Researcher: The target is a DUF4160 domain-containing protein from Anaerovibrio: MPTVIKLGAYTIFIWTNDHEPVHVHVCKGSPHENATKIMVPADGSPYVEHNKDKIPNKDMKTILRWIAQNKGRIYLMWYRIHQD

The starting antibody Fv, with VH and VL each numbered sequentially, is: VH: EVKLHQSGAELVNPGASVKISCKAPGYTSTYYVMEWVKQRPGHGLEWIGEILVQFGITNYNEKFKDKATFTADTSSNTAYMQLSSLTSDDSAVYYCAKNLSEYWGQGTTVTVSS VL: DIELTQSPSSMYASLGERVTITCKASQDVYLALNWFQQKPGKSPKTLIYHATNLEDGVPSRFSGSGSGQDYSLIISSLEFEDMGIYYCLQESYNQLTFGGGTKLELK

Co-folded model of the target and the binder:
């Protein structure tokens, strides 16, 4: 049930049962429950909540930059699948 | 039953613009995505793009990025699609749909005279 | 871009028949696959969202199944009012795409 964006070897996704605050999950390969969690505040920089998939720091920096540059797309995806 | 209300049919000249409205009920969620869909006679459904209404964030099908412009008025729960530089290929029925999984508008027929 | 291939493109079926319409995606769409019905002269109507969830007010004879690239819409016992064109749509990626449609006609 996840909505997915592919970024190289990484999958950035949102579960249909996720709740605010707006966030995304990131893993290598297919979506799973213990994927790394990144918070995406409307008025601030994205930040890592936890890195359970142990994404290397170099790749994490690239992922965080991409998320920051693509917040509009992430917010569209979030509100497309989550509503009252 | 239709829960979104679109503006009426348009007969327009080539090269003109048209603006289609799509009004959602007042009880609609503050944050929602309005989708826009094209259907020409004898063709299937074609996704034009979407707008996240509260934030005004848009995402266009690349084929339509120079054709369609989305706006919204959150105070009236109304989304808009403007089609510009109209040609006969733009003659179609245009639908709005909230999140593509809830409500569809009744459609707006645009006829571009040749 | 993700292509959706519906099969069949058209079909005839009898009242009471079990009908299956398929939608194959060119890539995994992670259950983000919706089904719509359009009757002549009417707006599309959402039947199934996220592969398996029945939209409110849709008869229970409709169901959805599938995963990965392969999805199906099932009508357990065809009724006269079910005639029309059925479309799938994927919303797993930034560009949403419709399938080509399946026309369902009474035999």
């Amino acid at each position: 049930m996840p909505t997915v964006i592919k970024l190289g070897a990484y999958t950035i996704f949102i579960w249909t049962n996720d709740h605010e605050p707006v966030h995304v999950h990131v893993c290598k390969g297919s979506p799973h429950e213990n994927a790394t969690k990144i918070m995406v505040p409307a008025d601030g920089s994205p930040y890592v909540e936890h890195n359970k998939d142990k994404i290397p720091n170099k790749d994490m920096k690239t992922i965080l930059r991409w998320i920051a540059q693509n917040k509009g797309r992430i917010y569209l995806m979030w509100y497309r699948i989550h509503q009252d | 039953e239709v829960k979104l209300h679109q503006s009426g049919a348009e007969l327009v000249n080539p090269g003109a613009s048209v603006k289609i409205s799509c009004k959602a009920p007042g009880y609609t969620s503050t944050y929602y995505v309005m989708e826009w869909v094209k259907q020409r006679p004898g063709h299937g459904l074609e996704w034009i793009g979407e707008i996240l209404v509260q934030f005004g964030i848009t995402n266009y099908n690349e084929k339509f990025k120079d054709k369609a412009t989305f706006t919204a008025d959150t105070s009236s729960n109304t989304a808009y699609m403007q089609l510009s530089s109209l040609t006969s290929d733009d003659s179609a029925v245009y639908y709005c749909a909230k999140n593509l999984s809830e409500y569809w508008g009744q459609g707006t027929t645009v006829t571009v005279s040749s | 871009d993700i292509e959706l291939t519906q099969s069949p493109s058209s079909m005839y079926a009898s009242l009471g028949e079990r009908v299956t319409i398929t939608c194959k995606a060119s890539q995994d769409v992670y259950l983000a696959l919706n089904w719509f019905q359009q009757k002549p002269g009417k707006s599309p109507k959402t039947l199934i969202y996220h592969a398996t969830n029945l939209e409110d007010g849709v008869p229970s004879r409709f169901s959805g199944s599938g995963s990965g690239q392969d999805y199906s819409l099932i009508i357990s016992s065809l009724e006269f009012e079910d005639m029309g064109i059925y479309y799938c749509l994927q919303e797993s990626y930034n560009q949403l795409t419709f399938g080509g449609g399946t026309k369902l006609e009474l035999k």

Modeller: Every structure and binding effect here is computed rather than measured.

Researcher: The first candidate is VH Glu50Gln + VL Asn94Gln. In CDR-H2, Glu50 touches target Leu76 and forms a salt bridge with Arg80; in CDR-L3, Asn94 hydrogen-bonds to target Arg73. What does the pair do to affinity?

Modeller: It greatly reduces predicted affinity, so the starting design remains the current lead. No reliable pose emerges, and neither mutation can be blamed individually.

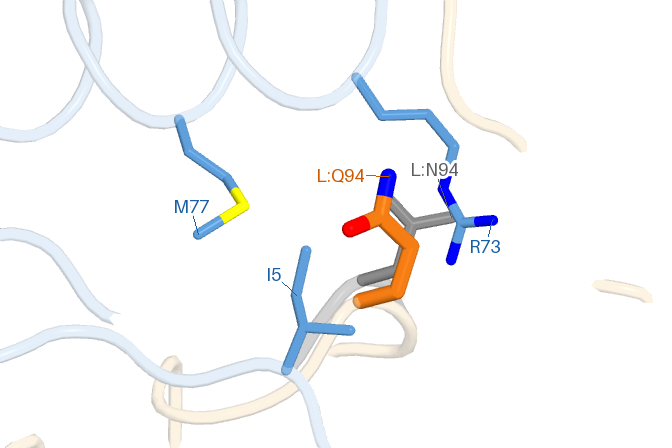
VL Asn94Gln, with the old side chain gray, the new one orange, and target Ile5, Arg73 and Met77 blue. Throughout, dashed lines are the polar contacts of just the one model drawn; a bond that most other predictions lack is treated as absent in the text.

Researcher: VL Leu96 in CDR-L3 just grazes target Arg80. Quick check on Leu96Trp: gain, loss, or wash?

Modeller: A large predicted loss, and leucine stays. The binding geometry is uncertain, but the bulky indole may not fit beside that arginine.

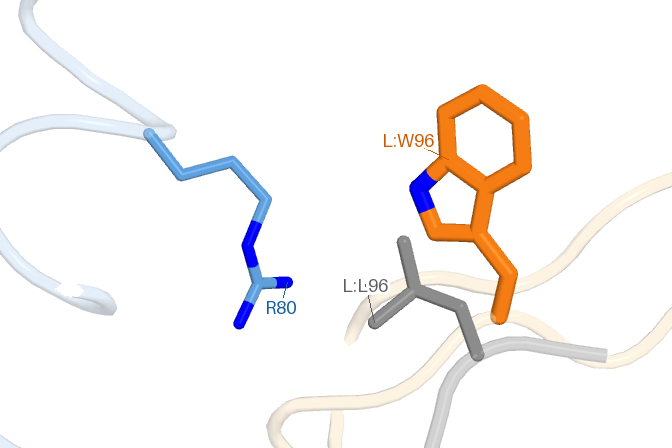
VL Leu96Trp with target Arg80.

Researcher: VH Leu52 in CDR-H2 rests against the target helix at Tyr75, Leu76 and Tyr79. VL Tyr30 in CDR-L1 contacts target Pro2, Val4 and Pro31 and hydrogen-bonds to Lys6. Does VH Leu52Ile + VL Tyr30Met enhance binding?

Modeller: No, predicted binding falls sharply, and both are dropped. The complex cannot be placed with confidence. Both replacements are hydrophobic, so shape or the tyrosine hydroxyl may matter.

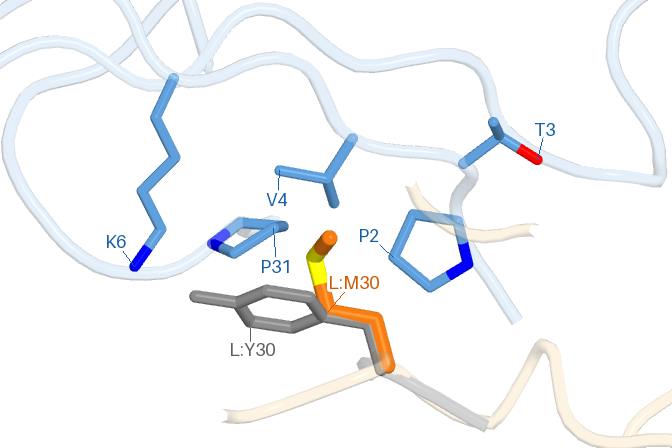
VL Tyr30Met overlaid on the earlier pose, with target Pro2, Thr3, Val4, Lys6 and Pro31.

Researcher: Back to VL Asn94, which lies against target Arg73 and hydrogen-bonds to it. Should I expect Asn94Glu to boost binding?

Modeller: Yes, a large boost is predicted, making this the current lead. Glutamate forms a salt bridge with target Arg73, contacts Ile5 and Met77, and hydrogen-bonds through its backbone to Arg80. The VL Tyr93 backbone also bonds to target Arg80. Pairing opposite charges probably helps outweigh the contacts lost elsewhere, including the bond from VL Tyr30 to target Lys6.

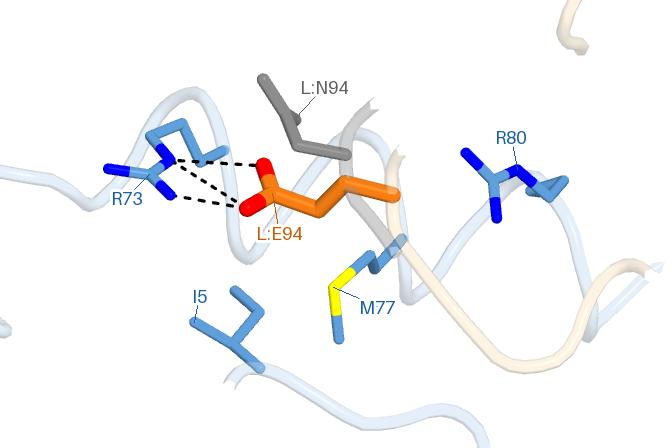
VL Asn94Glu with target Ile5, Arg73, Met77 and Arg80.

Researcher: Besides that backbone bond, VL Tyr93 leans on target Val4. What does Tyr93His do to affinity?

Modeller: Computed affinity drops steeply, so tyrosine stays. There is no trustworthy pose, though a smaller, more polar ring might cover the valine poorly.

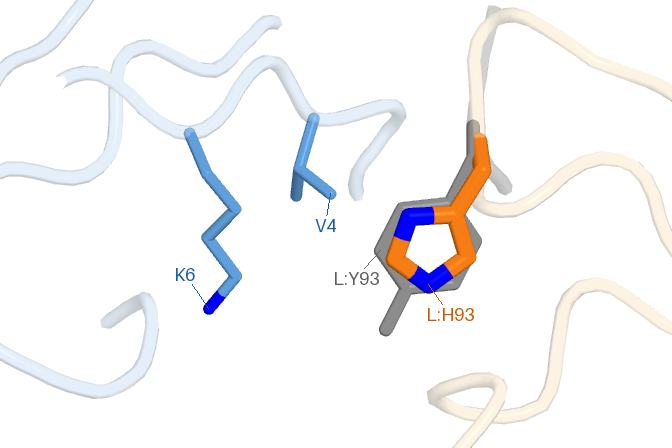
VL Tyr93His overlaid on the earlier pose, with target Val4 and Lys6.

Researcher: Next is VH Leu52Asp + VH Thr58Ala + VL Ser92Tyr. Leu52 sits on the target helix, Thr58 in the same loop brushes target Leu76, and Ser92 in CDR-L3 shares a backbone hydrogen bond with target Val4. Gain, loss, or wash?

Modeller: A heavy predicted loss, and the current lead stands. Putting a charge against a hydrophobic patch is a plausible cause, but three changes and an unresolved pose leave that open.

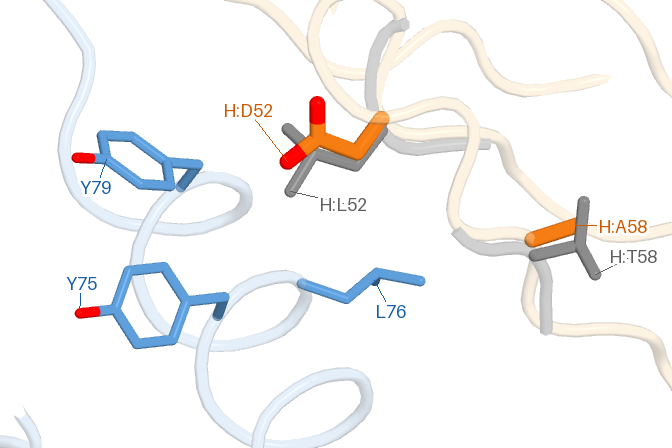
VH Leu52Asp + VH Thr58Ala overlaid on the earlier pose, with target Tyr75, Leu76 and Tyr79.

Researcher: VH Glu102 in CDR-H3 hardly reaches target Gln83. Does Glu102Ile enhance binding?

Modeller: Yes, it enhances predicted binding and is carried forward. Isoleucine makes no consistent target contact in this candidate, so the contacts don't explain the gain.

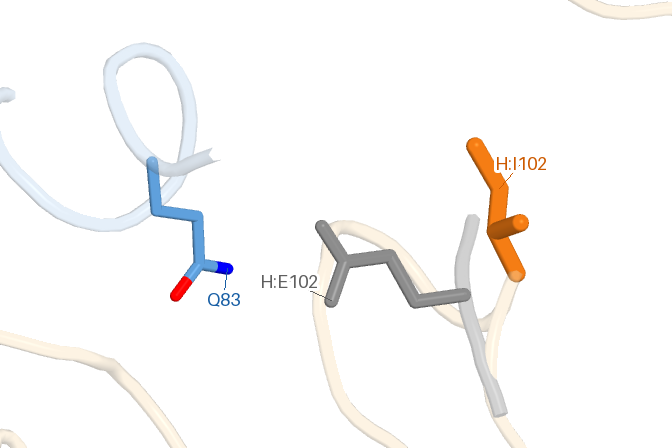
VH Glu102Ile with target Gln83.

Researcher: VH Tyr31 in CDR-H1 touches target Tyr79. VL Ser92 now bonds to the target backbone at Pro2 and Val4, and VL Glu94 pairs with target Arg73. Should I expect a boost from VH Tyr31Ile + VL Ser92Gln + VL Glu94Asp?

Modeller: No, expect a steep decline; none is kept. VH Ile31 still meets target Tyr79, while VL Gln92 bonds to target Val4 but not Pro2. VL Asp94 keeps the salt bridge yet loses target Ile5, Met77 and Arg80, and VL Tyr30 loses both target prolines. Aspartate's shorter reach may contribute, though its effect isn't isolated.

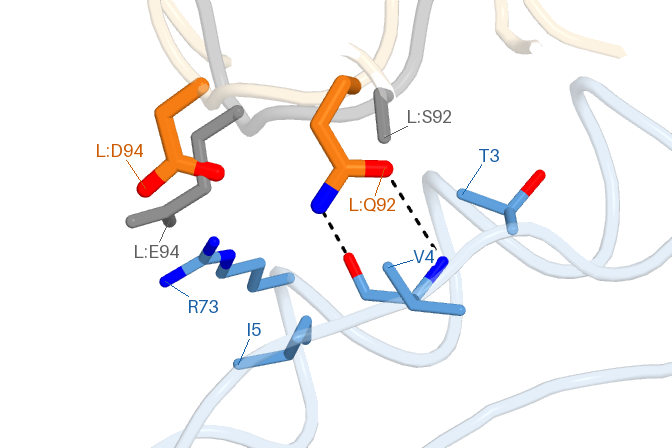
VL Glu94Asp + VL Ser92Gln, with the earlier binder overlaid on the new pose beside target Thr3, Val4, Ile5 and Arg73.

Researcher: In CDR-H2, VH Phe55 skims target Tyr75 and Tyr79, and VH Ile57 covers target Gly72 and Leu76. In CDR-L1, VL Ala32 touches target Met1. What does VH Phe55Tyr + VH Ile57Val + VL Ala32Leu do to affinity?

Modeller: It raises predicted affinity, and all three join the current lead. VH Tyr55 settles against target Tyr75, VH Val57 keeps the isoleucine's contacts, and VL Leu32 spans target Met1, Pro2 and Thr3. The backbones of VL Glu91 and Ser92 gain hydrogen bonds to target Thr3, although VL Glu94 loses target Met77. Fuller packing on the strand or the helix could explain the gain.

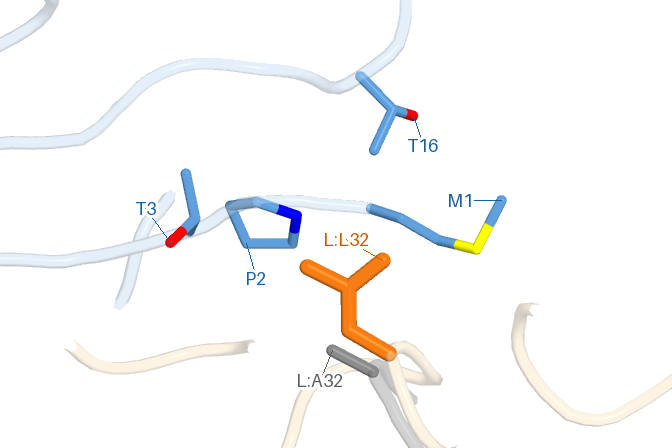
VL Ala32Leu with target Met1, Pro2, Thr3 and Thr16.

Researcher: VL Tyr30 lies against target Pro2, Val4 and Pro31. Is Tyr30Arg a gain, loss, or wash?

Modeller: A predicted loss, so tyrosine stays. Arginine makes only glancing contact with target Val4, Ile5, Lys6 and Trp66. A flexible, charged chain probably covers the nonpolar patch less well than a flat ring.

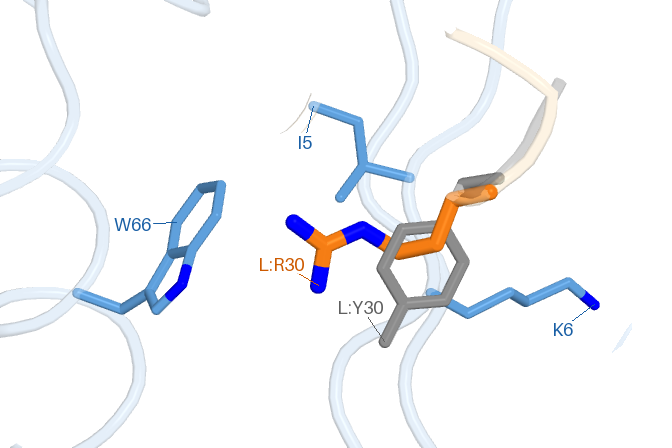
VL Tyr30Arg, with the earlier binder overlaid on the new pose beside target Ile5, Lys6 and Trp66.

Researcher: VL Glu94 still touches target Ile5 and pairs with Arg73. Does Glu94Pro enhance binding?

Modeller: No, it reduces modelled binding and is set aside. Proline only skims target Val4, Ile5 and Arg80. Losing both the salt bridge and the close packing is the likely cost.

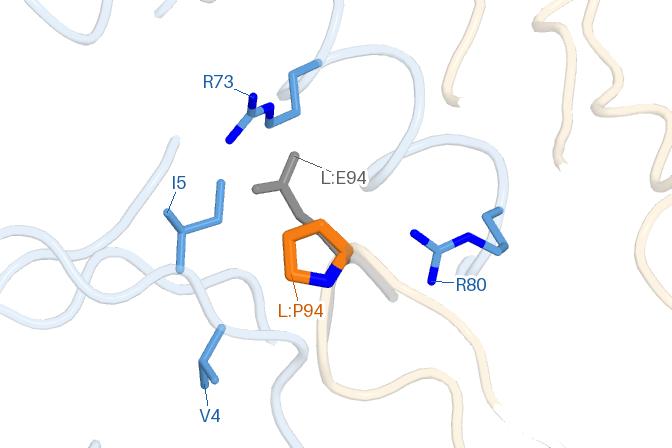
VL Glu94Pro with target Val4, Ile5, Arg73 and Arg80.

Researcher: VH Tyr32 in CDR-H1 grazes target Gln83, while the VL Ser92 backbone bonds to target Thr3 and Val4. Should I expect VH Tyr32Leu + VL Ser92Thr to boost binding?

Modeller: Yes, a boost is predicted, and this becomes the current lead. VH Leu32 has no stable target contact, VL Thr92 keeps both backbone bonds, and VL Glu91 loses its bond to target Thr3. These contacts leave the improvement unexplained.

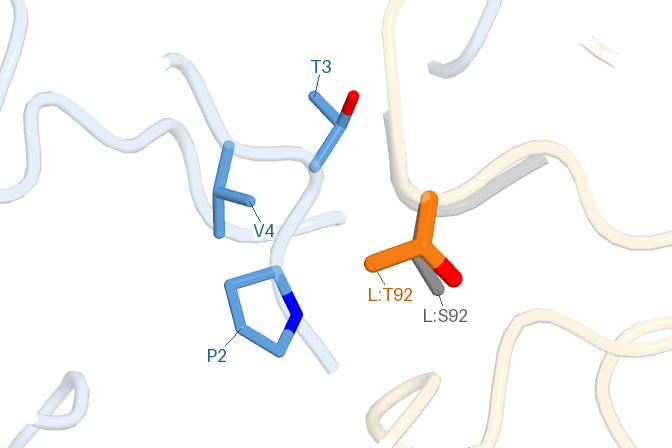
VL Ser92Thr with target Pro2, Thr3 and Val4.

Researcher: VH Ser101 in CDR-H3 hydrogen-bonds to target Gln83. What does Ser101Arg do to affinity?

Modeller: It leaves predicted affinity about the same, so serine stays. Arginine merely brushes that glutamine, suggesting the hydrogen bond contributes little.

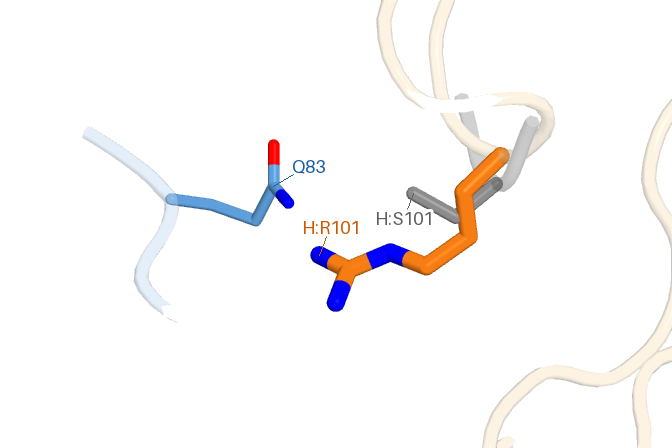
VH Ser101Arg with target Gln83.

Researcher: VH Glu50 still contacts target Leu76 and forms its salt bridge with Arg80. Quick check on Glu50Pro: gain, loss, or wash?

Modeller: A predicted wash, and the current lead is unchanged. Proline keeps the leucine contact but gives up the salt bridge. Target Arg80 instead gains a salt bridge with VH Glu35 and a hydrogen bond to the VL Glu94 backbone, which may compensate.

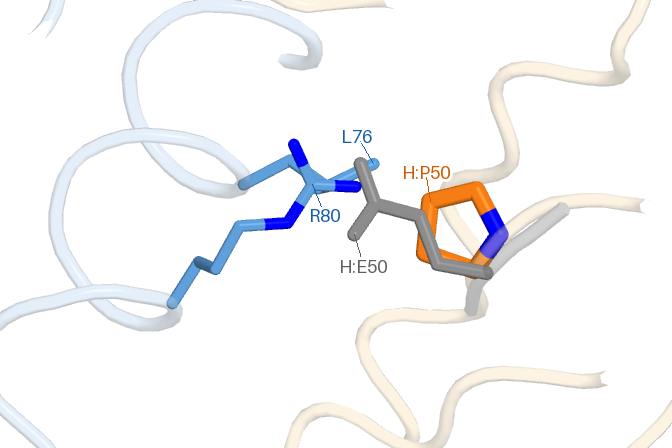
VH Glu50Pro with target Leu76 and Arg80.

Researcher: VL Tyr30 covers target Pro2, Val4 and Pro31, and VL His50 in CDR-L2 touches target Met1. Does VL Tyr30Lys + VL His50Pro enhance binding?

Modeller: No, predicted binding weakens, and neither is kept. VL Lys30 retains both target prolines but loses Val4, while VL Pro50 still meets target Met1. VH Leu52 also loses target Tyr79, and VL Leu32 trades target Pro2 for Thr16. Removing the aromatic ring may again hurt, though the new proline could share the blame.

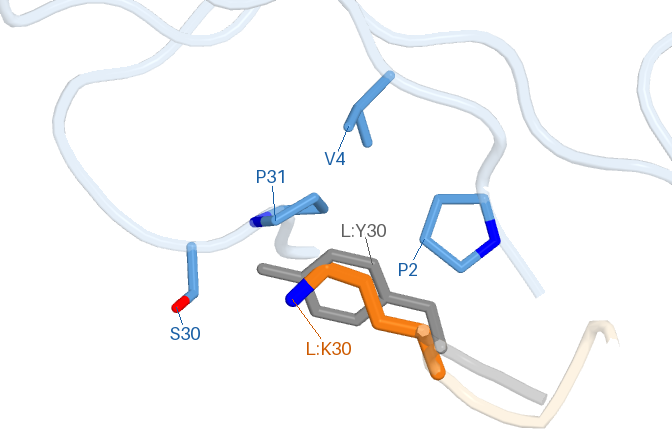
VL Tyr30Lys with target Pro2, Val4, Ser30 and Pro31.

Researcher: Which design comes out best overall?

Modeller: The one carrying VH Tyr32Leu + Phe55Tyr + Ile57Val + Glu102Ile and VL Ala32Leu + Ser92Thr + Asn94Glu. It has a confidently modelled interface and is predicted to bind far better than the start: VH: EVKLHQSGAELVNPGASVKISCKAPGYTSTYLVMEWVKQRPGHGLEWIGEILVQYGVTNYNEKFKDKATFTADTSSNTAYMQLSSLTSDDSAVYYCAKNLSIYWGQGTTVTVSS VL: DIELTQSPSSMYASLGERVTITCKASQDVYLLLNWFQQKPGKSPKTLIYHATNLEDGVPSRFSGSGSGQDYSLIISSLEFEDMGIYYCLQETYEQLTFGGGTKLELK

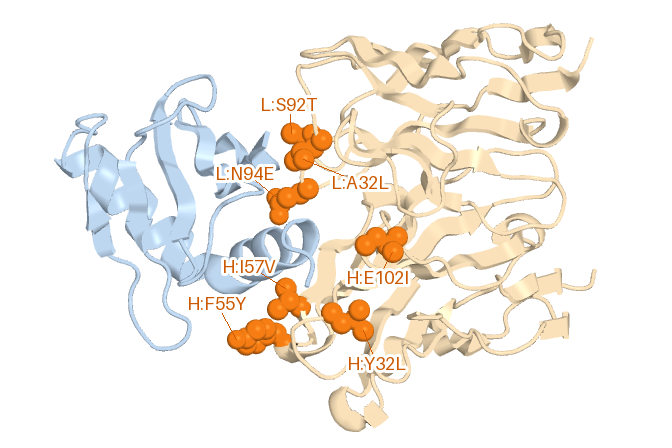
The final complex, with the target pale blue, the binder pale orange and the changed side chains as orange spheres.

Researcher: What does this target want from a binder?

Modeller: The predictions favor glutamate at VL 94, long enough to pair with target Arg73 while touching Ile5. Along the target's N-terminal strand, they favor tyrosines at VL 30 and 93 and backbone hydrogen bonds from a small residue at VL 92. Leucine at VL 32 extends that packing, though its benefit is never isolated.

On the target helix, they favor hydrophobic or aromatic cover for Tyr75, Leu76 and Tyr79, supplied by VH 31, 33, 52 and 57. Target Arg80 seems to suit an acidic partner, either VH Glu50 or Glu35. Near target Gln83, VH 101 tolerates arginine, and VH 102 does better as isoleucine than as glutamate.

They argue against arginine at VL 30, histidine at VL 93, proline at VL 94 and tryptophan at VL 96. Replacing VH Leu52 or putting a large residue at VL 92 also looks risky, though that evidence comes only from combined mutations.